The target is a DUF192 domain-containing protein from Candidatus Gottesmanbacteria: MFIFLAVLLFVFYFTRSNKNPTSVVTINDKNISVEVADTDEERTRGLSGRKSLEENHGMLFIFPQKSIQRFWMKDMNFPIDIVWIDGDKIVGFDEYIPPEGSTPQKIYSSPLPVNKVLELPSGTVEDIKIKKGDKLILSLSS

The starting binder is a nanobody (VHH): DVQLQESGGGLVQAGGSLRLSCAASGSSISIYAVGWWRQAPGKEREFVARILPSGSIELADSVKGRFTISIDSAENTLALQMNRLKPEDTAVYYCFAIGRDIYWGQGTQVTVSS

In silico complex, binder last:
Amino acid sequence: MFIFLAVLLFVFYFTRSNKNPTSVVTINDKNISVEVADTDEERTRGLSGRKSLEENHGMLFIFPQKSIQRFWMKDMNFPIDIVWIDGDKIVGFDEYIPPEGSTPQKIYSSPLPVNKVLELPSGTVEDIKIKKGDKLILSLSS
Amino acid sequence: DVQLQESGGGLVQAGGSLRLSCAASGSSISIYAVGWWRQAPGKEREFVARILPSGSIELADSVKGRFTISIDSAENTLALQMNRLKPEDTAVYYCFAIGRDIYWGQGTQVTVSS
Repeated sequence: MFIFLAVLLFVFYFTRSNKNPTSVVTINDKNISVEVADTDEERTRGLSGRKSLEENHGMLFIFPQKSIQRFWMKDMNFPIDIVWIDGDKIVGFDEYIPPEGSTPQKIYSSPLPVNKVLELPSGTVEDIKIKKGDKLILSLSS
Repeated sequence: DVQLQESGGGLVQAGGSLRLSCAASGSSISIYAVGWWRQAPGKEREFVARILPSGSIELADSVKGRFTISIDSAENTLALQMNRLKPEDTAVYYCFAIGRDIYWGQGTQVTVSS
């Protein structure tokens, strides 16, 4: 299992396919349209190489096992917020995370073992007032 | 968009103080997460301090107790008060603002002589 999901930007560009399946995440009565990354390739690709995220859009990473997740901003082009999720419970977040180039220096770790990670446009955690303990409702597209 | 311009850098002896200022234009500084990074020659960038739009402040461990970060909303400026400076604080200091995008200033040189 790869821990650093933004690492393979360049490979993602050459093997690009259609966007990941979409779903809706609801937090604090706000709906967020998410692409779901739930395979090793999708999680590794992440948001690397993307020009931006639209408002009310995000990426939801789903892991088959709960563990401490470590993310970095390698080859990202815009800042994000990261939300750490155990089941349907938000256990923490990191806000206003700057993008980094090909040699990222900072690793962002979940505070507890998690099985979902939500990446959002920078500032979204503050805009929709996400707090530890908030519930995430996932409405899968299937 | 926001434009950022640093000032207040210079040469100072170890143990001295400097106050850096970052003037913002084009947008209100208060809607961004704003702060300072620094880069010494031949080294990687290092986070120094930031203020989130909520008012929460984060300082790097290496500067806690010596540096203070603040915003003047009326003047649309960000300040970094640096006390008890050490030669290791020598670097170019960059102001940044993070909203949906990230914006950087041009940098200001701080040199601390022993």

Residues are numbered sequentially along each chain as shown, not by an antibody scheme. Every structure and every effect on binding described here was a prediction from a computer model, plausible perhaps, but never measured.

The modelled site was built largely from loops of the target. Tyr96 lay at its center, with Glu95 beside it and Pro79, Pro98 and Pro99 nearby. Further along were Glu55, Pro121, Ser122 and the helical residue Asp127. In the starting nanobody, Ala33 of CDR1, Leu52 and Pro53 of CDR2 and Ile98 of CDR3 all packed against Tyr96, and Ile98 also reached Pro79 and Pro98. The Arg50 side chain hydrogen-bonded to the backbone of Glu95 and Tyr96, while framework Glu44 hydrogen-bonded to Gln105. In CDR3, the Gly99 backbone hydrogen-bonded to Ser122, Arg100 formed salt bridges with Glu55 and Asp127, and Ile102 rested on Pro99. This design was the first reference.

## Step 1: positions 53, 99 and 100

The substitutions were Pro53 to Met, Gly99 to Pro and Arg100 to Lys. In the reference, Pro53 lay against target Tyr96 and the Gly99 backbone hydrogen-bonded to Ser122. Arg100 paired with Glu55 and Asp127, packed on Pro121 and hydrogen-bonded to the Ser122 backbone. The variant was far less likely to bind, by the model, and the reference stayed in place. No dependable placement was predicted for the new residues. Lysine keeps the positive charge but lacks arginine's broad head group, which may have mattered, though the three changes cannot be separated.

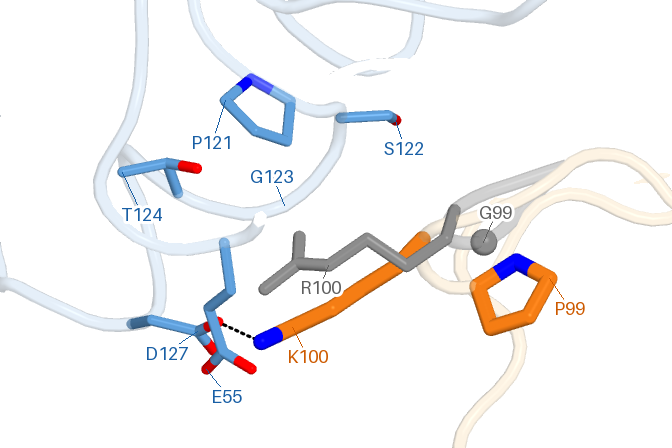
Arg100 to Lys and Gly99 to Pro, with the old side chains in gray, the new ones in orange and target residues including Glu55, Ser122 and Asp127 in blue. Here and below, any dashes link polar atoms that lie close in one sampled model; the text follows the consensus of the predictions, so the two can differ.

## Step 2: positions 33, 50 and 54

Three substitutions were combined: Ala33 to Leu, Arg50 to Pro and Ser54 to Thr. Ala33 packed on target Tyr96, the Arg50 side chain hydrogen-bonded to the backbone of Glu95 and Tyr96, and Ser54 had no lasting contact. The calculation strongly disfavored the variant, so the reference was kept. The model could not place the new residues reliably. Proline's side chain cannot form hydrogen bonds, so the loss of Arg50 probably contributed.

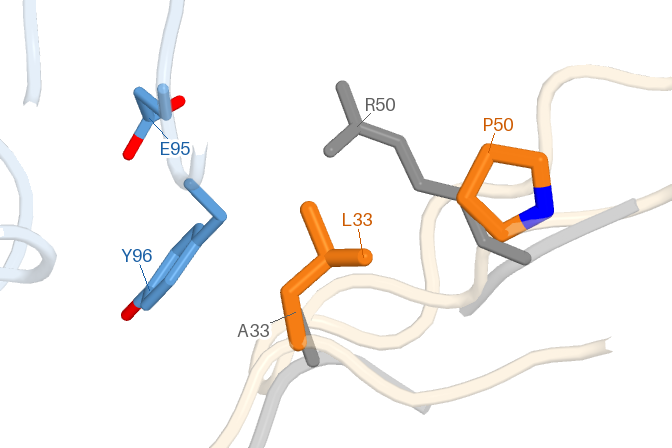
Ala33 to Leu and Arg50 to Pro, laid onto the earlier design's pose, with target residues Glu95 and Tyr96.

## Step 3: positions 100 and 101

Here Arg100 to Leu was joined by Asp101 to Ser, both in CDR3. Arg100 held its salt bridges to the target's Glu55 and Asp127, along with its contacts at Pro121 and Ser122; Asp101 only grazed Pro79. By the model, binding became far less likely, and the reference did not change. The new contacts were too uncertain to read. Leucine carries no charge to pair with the two acids, a likely but unisolated cause.

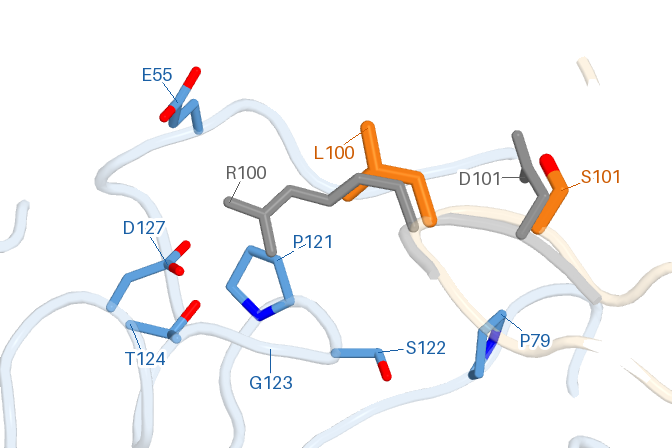
Arg100 to Leu and Asp101 to Ser, laid onto the earlier design's pose, with target residues including Glu55, Pro79 and Asp127.

## Step 4: positions 28 and 102

The substitutions were Ser28 to Thr in CDR1 and Ile102 to Met in CDR3. Ser28 had no steady contact with the target, whereas Ile102 packed on Pro99. This variant was strongly favored by the calculation and became the new reference. Thr28 still touched nothing consistently, while Met102 now packed on Pro98. Methionine's long, flexible, greasy side chain may suit this proline-rich patch, but the share owed to Thr28 is unknown.

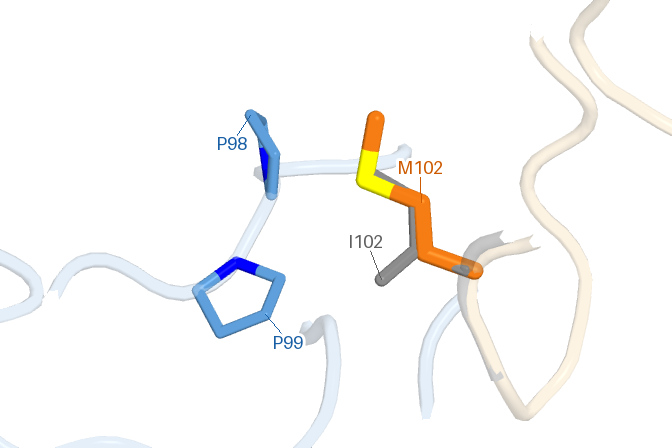
Ile102 to Met, with target residues Pro98 and Pro99.

## Step 5: positions 54, 98 and 101

Ser54 to Arg, Ile98 to Pro and Asp101 to Val were introduced together. Ser54 lightly touched target Glu126, Ile98 packed on Pro79, Tyr96 and Pro98, and Asp101 skimmed Pro79. The model rated the variant far less likely to bind than the reference, which was retained. None of the three new residues had a trustworthy position. Proline is smaller and more rigid than isoleucine, so it may have filled the greasy contact around Tyr96 poorly.

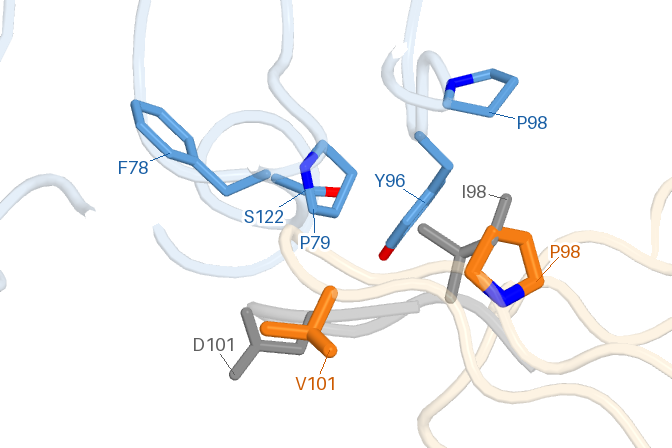
Asp101 to Val and Ile98 to Pro, laid onto the earlier design's pose, with target residues including Pro79, Tyr96 and Pro98.

## Step 6: positions 54, 100 and 101

This step combined Ser54 to Ala, Arg100 to Trp and Asp101 to Ser. Ser54 and Asp101 made only slight contacts, with the target's Glu126 and Pro79 respectively, but Arg100 carried the salt bridges to Glu55 and Asp127. The calculation disfavored the variant by a wide margin, leaving the reference unchanged. No reliable contacts were predicted for the replacements. Tryptophan is large and aromatic but uncharged, and so could not replace those salt bridges.

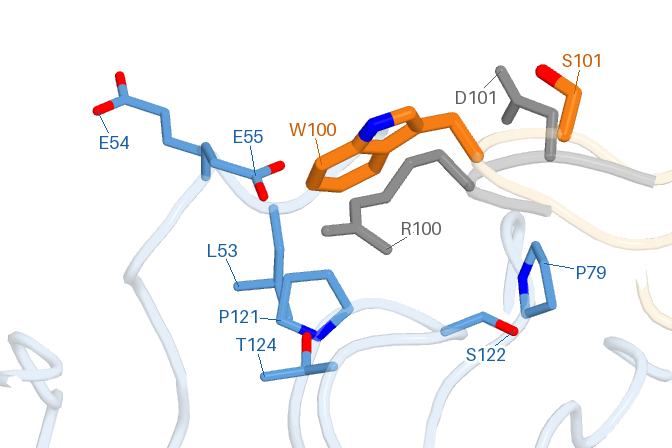
Arg100 to Trp and Asp101 to Ser, laid onto the earlier design's pose, with target residues including Glu55, Pro79 and Pro121.

## Step 7: positions 56, 99 and 101

The substitutions were Ser56 to Lys in CDR2, and Gly99 to Arg and Asp101 to Gln in CDR3. Ser56 had no steady contact, the Gly99 backbone hydrogen-bonded to target Ser122, and Asp101 brushed Pro79. The variant was more likely to bind, by the model, and replaced the reference. Arg99 kept the backbone hydrogen bond and added a salt bridge with Asp127. Gln101 made light contacts with Lys51, Ser52, Asn77, Phe78 and Pro79, while Lys56 remained without a steady one. The new charge pairing probably helped, although no single change can be credited.

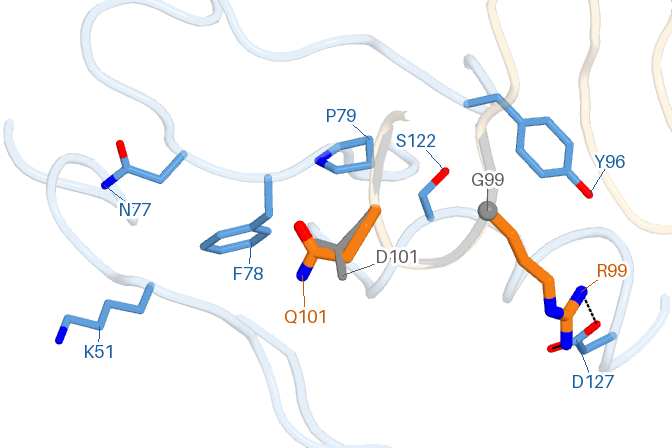
Gly99 to Arg and Asp101 to Gln, with target residues including Lys51, Pro79, Ser122 and Asp127.

## Step 8: positions 50 and 100

Arg50 to His was paired with Arg100 to Ile. The Arg50 side chain hydrogen-bonded to the backbone of the target's Glu95 and Tyr96, and Arg100 bridged Glu55 and Asp127. Binding was predicted to be far less likely, and the reference stood. Neither new residue could be placed with confidence. Isoleucine is greasy and uncharged, so losing the Arg100 salt bridges is a reasonable partial explanation.

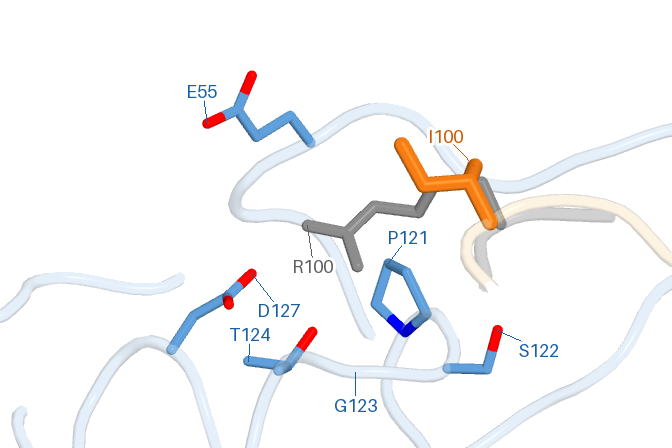
Arg100 to Ile, with target residues including Glu55, Ser122 and Asp127.

## Step 9: positions 50 and 99

The pair was Arg50 to Gly and Arg99 to Lys. Arg50 held the backbone of target residues Glu95 and Tyr96; Arg99 hydrogen-bonded to Ser122 through its own backbone and formed a salt bridge with Asp127. The calculation strongly disfavored the variant, and the reference was kept. Gly50 had no steady contact, Lys99 retained only the backbone hydrogen bond, and the one from Glu44 to Gln105 disappeared. With no side chain, glycine could not replace Arg50's hydrogen bonds, though Lys99 may also have cost something.

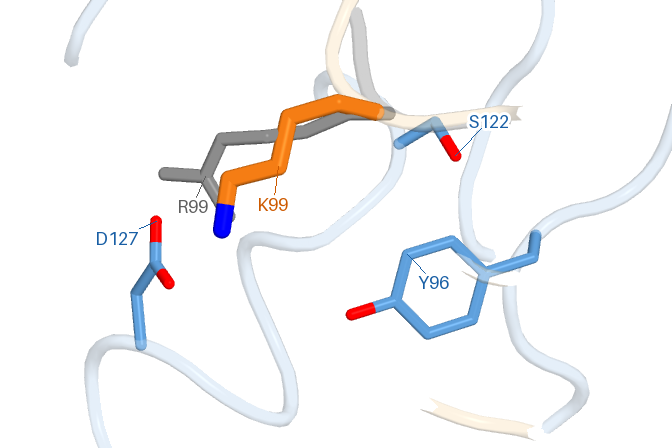
Arg99 to Lys, with target residues Tyr96, Ser122 and Asp127.

## Step 10: positions 53 and 99

Pro53 to Leu and Arg99 to Tyr were made together. Pro53 packed on target Tyr96, and Arg99 paired with Asp127 while its backbone hydrogen-bonded to Ser122. The variant was much less likely to bind, by the model, so the reference remained. The new contacts could not be resolved. Tyrosine has no positive charge to offer Asp127, which may account for part of the loss; leucine, still greasy, has no obvious fault in the contacts.

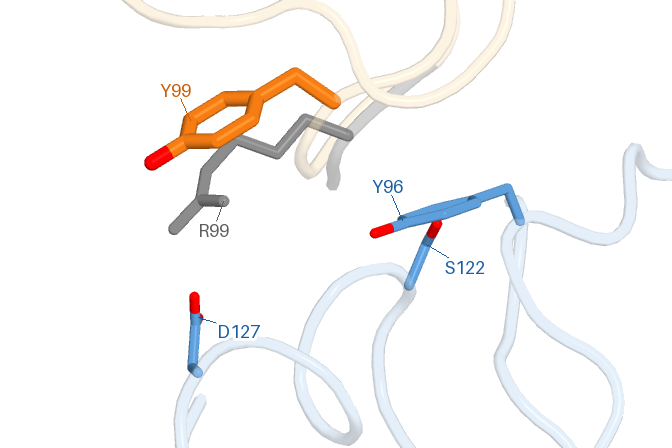
Arg99 to Tyr, with target residues Tyr96, Ser122 and Asp127.

## Step 11: positions 52 and 100

The substitutions were Leu52 to Arg and Arg100 to Tyr. Leu52 packed on the target's Tyr96, while Arg100 bridged Glu55 and Asp127 and met Pro121 and Ser122. The model judged binding far less likely, and the reference was unchanged. It gave no dependable view of either replacement. Position 52 gained a charge where a greasy residue had sat, and position 100 lost one facing two acids; either could have done harm.

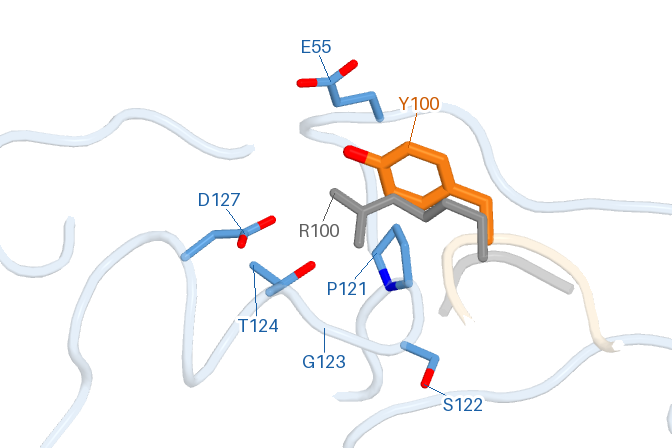
Arg100 to Tyr, with target residues including Glu55, Pro121 and Asp127.

## Step 12: positions 28 and 99

Thr28 to Ser and Arg99 to Gly restored the starting residue at both positions. Thr28 had no steady contact, whereas Arg99 had its salt bridge with target Asp127 and its backbone hydrogen bond to Ser122. The calculation disfavored the variant heavily, and the reference was retained. The model did not settle on contacts for either residue. Glycine has no side chain to pair with Asp127, a plausible cause, but the contribution of position 28 stays open.

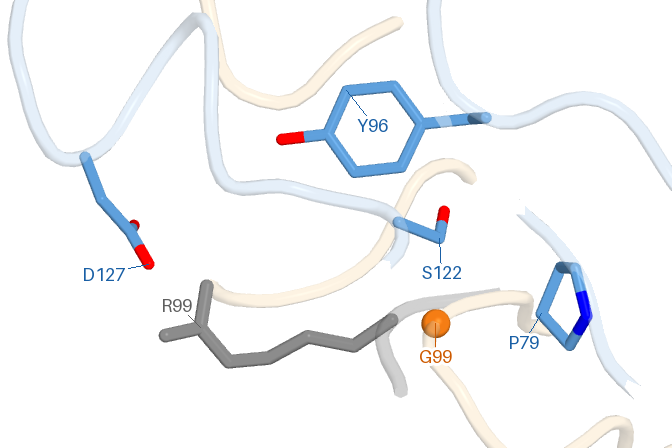
Arg99 to Gly, laid onto the earlier design's pose, with target residues Pro79, Tyr96, Ser122 and Asp127.

## Step 13: positions 101 and 102

In CDR3, Gln101 to Arg was combined with Met102 to Gln. Gln101 made light contacts with the target from Lys51 and Ser52 to Asn77, Phe78 and Pro79, and Met102 packed on Pro98. The variant was less likely to bind, by the model, and the reference was kept. Arg101 touched only Pro79, and lightly, while Gln102 moved to Pro99. Glutamine is more polar than methionine and perhaps less at home against prolines, but the two effects were not separated.

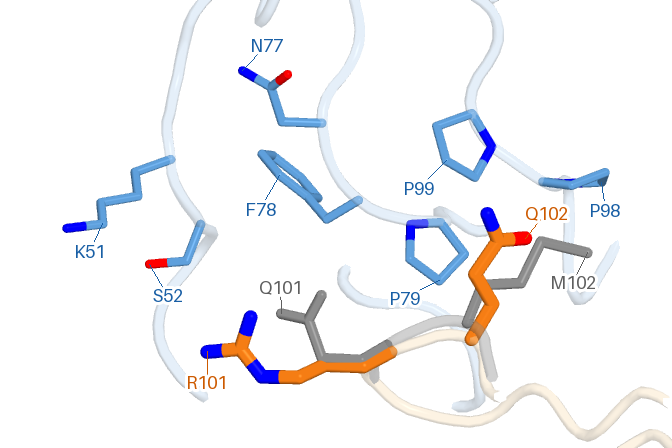
Met102 to Gln and Gln101 to Arg, with target residues including Lys51, Pro79, Pro98 and Pro99.

## Step 14: positions 50, 54 and 101

Arg50 to His, Ser54 to Glu and Gln101 to Pro were tried at once. Arg50 hydrogen-bonded to the backbone of target residues Glu95 and Tyr96, Ser54 just met Glu126, and Gln101 spread light contacts from Lys51 to Pro79. Binding was far less likely by the model's estimate, and the reference held. No firm contacts were predicted for the new residues. Histidine is shorter than arginine and may not have reached the same backbone.

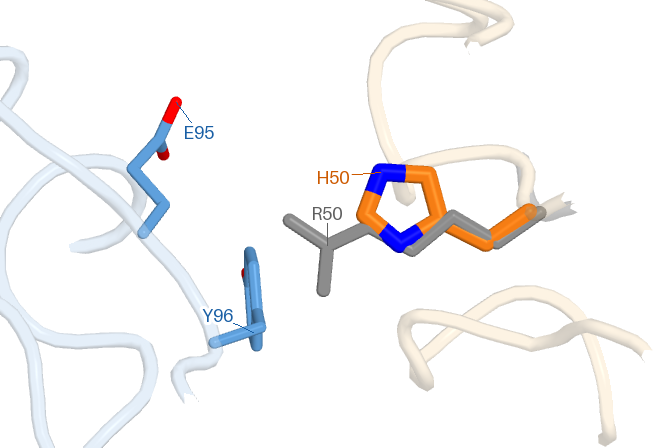
Arg50 to His, laid onto the earlier design's pose, with target residues Glu95 and Tyr96.

## Step 15: positions 54, 100 and 101

The substitutions were Ser54 to Thr, Arg100 to Met and Gln101 to Arg. Ser54 and Gln101 made only light contacts, while Arg100 formed salt bridges with the target's Glu55 and Asp127. The variant was strongly disfavored by the calculation and was not carried forward. Met100 still packed on Glu55 and Pro121, Arg50 gained packing on Tyr96, and Pro53 gained packing on Glu126. Thr54 had no steady contact, and Arg101 only grazed Pro79. The added packing apparently did not make up for the lost charge pairing.

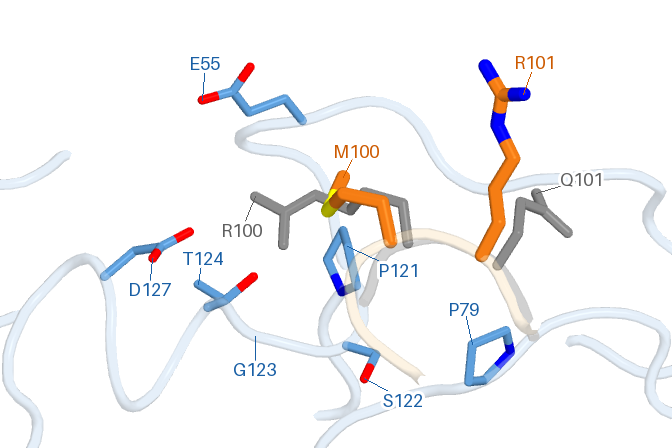
Arg100 to Met and Gln101 to Arg, with target residues including Glu55, Pro79, Pro121 and Asp127.

## Step 16: positions 33, 99 and 102

Ala33 to Met, Arg99 to Gly and Met102 to Glu were combined. Ala33 packed on target Tyr96, Arg99 paired with Asp127, and Met102 lay on Pro98. By the model, the variant was far less likely to bind, and the reference stayed. The replacements had no clear contacts. Glutamate puts a negative charge where a greasy side chain had met proline, one likely problem among several.

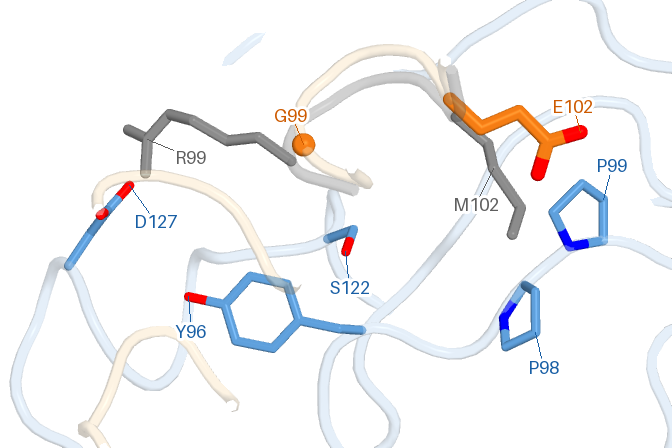
Arg99 to Gly and Met102 to Glu, laid onto the earlier design's pose, with target residues including Tyr96, Pro98 and Asp127.

## Step 17: positions 53 and 98

Pro53 to Ser accompanied Ile98 to Leu. Pro53 packed on target Tyr96, and Ile98 on Pro79 and Tyr96. The calculation strongly disfavored the variant, and the reference was not replaced. Contacts for both new residues were unresolved. Serine is small and polar, so it probably packed less well on Tyr96; why leucine, so similar to isoleucine, might matter is not explained by the contacts.

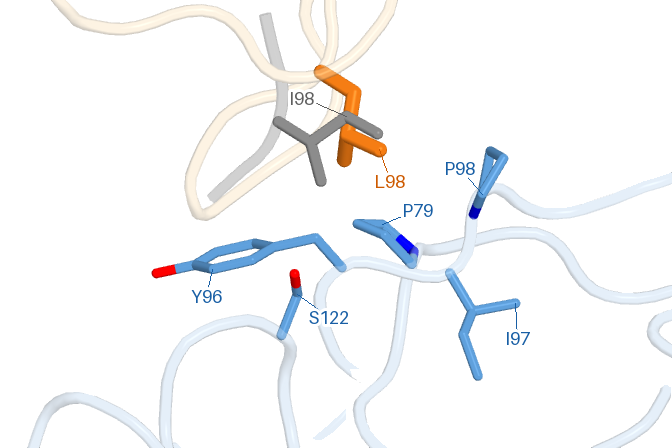
Ile98 to Leu, with target residues including Pro79, Tyr96 and Pro98.

## The final design and what the target wants

The best design overall was the one from step 7, carrying Thr28, Lys56, Arg99, Gln101 and Met102. The model rated it far more likely to bind than the starting nanobody: DVQLQESGGGLVQAGGSLRLSCAASGSTISIYAVGWWRQAPGKEREFVARILPSGKIELADSVKGRFTISIDSAENTLALQMNRLKPEDTAVYYCFAIRRQMYWGQGTQVTVSS

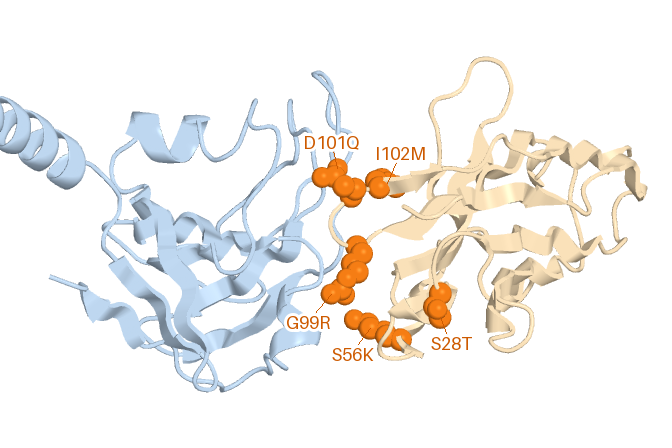
The whole final complex, with the target in pale blue, the binder in pale orange and the side chains that differ from the start as orange spheres.

The predictions favor a binder that meets this target with a greasy center and a positively charged edge. Around target Tyr96, they favor keeping Ala33, Leu52, Pro53 and Ile98. Every replacement tried there coincided with a large predicted loss, even greasy ones, but always alongside other changes.

Arginine is favored at position 50, where its side chain holds the backbone of Glu95 and Tyr96; proline, histidine and glycine all appeared in strongly disfavored variants. The case for Arg100, facing Glu55 and Asp127, is the most often repeated. Lysine, leucine, tryptophan, isoleucine, tyrosine and methionine all accompanied large losses, though never alone. Arg99 adds a second partner for Asp127, and lysine, tyrosine and glycine were disfavored there once it was in place.

At position 102, methionine against the prolines is favored over glutamine or glutamate, with the same caution about combined changes. Gln101 makes only light contacts, and its value is less certain. Positions 28 and 56 showed no steady contact, so their part in the gains remains unknown. The main things to avoid are removing positive charge near Glu55 and Asp127, and placing charged or polar side chains against Tyr96 and the prolines.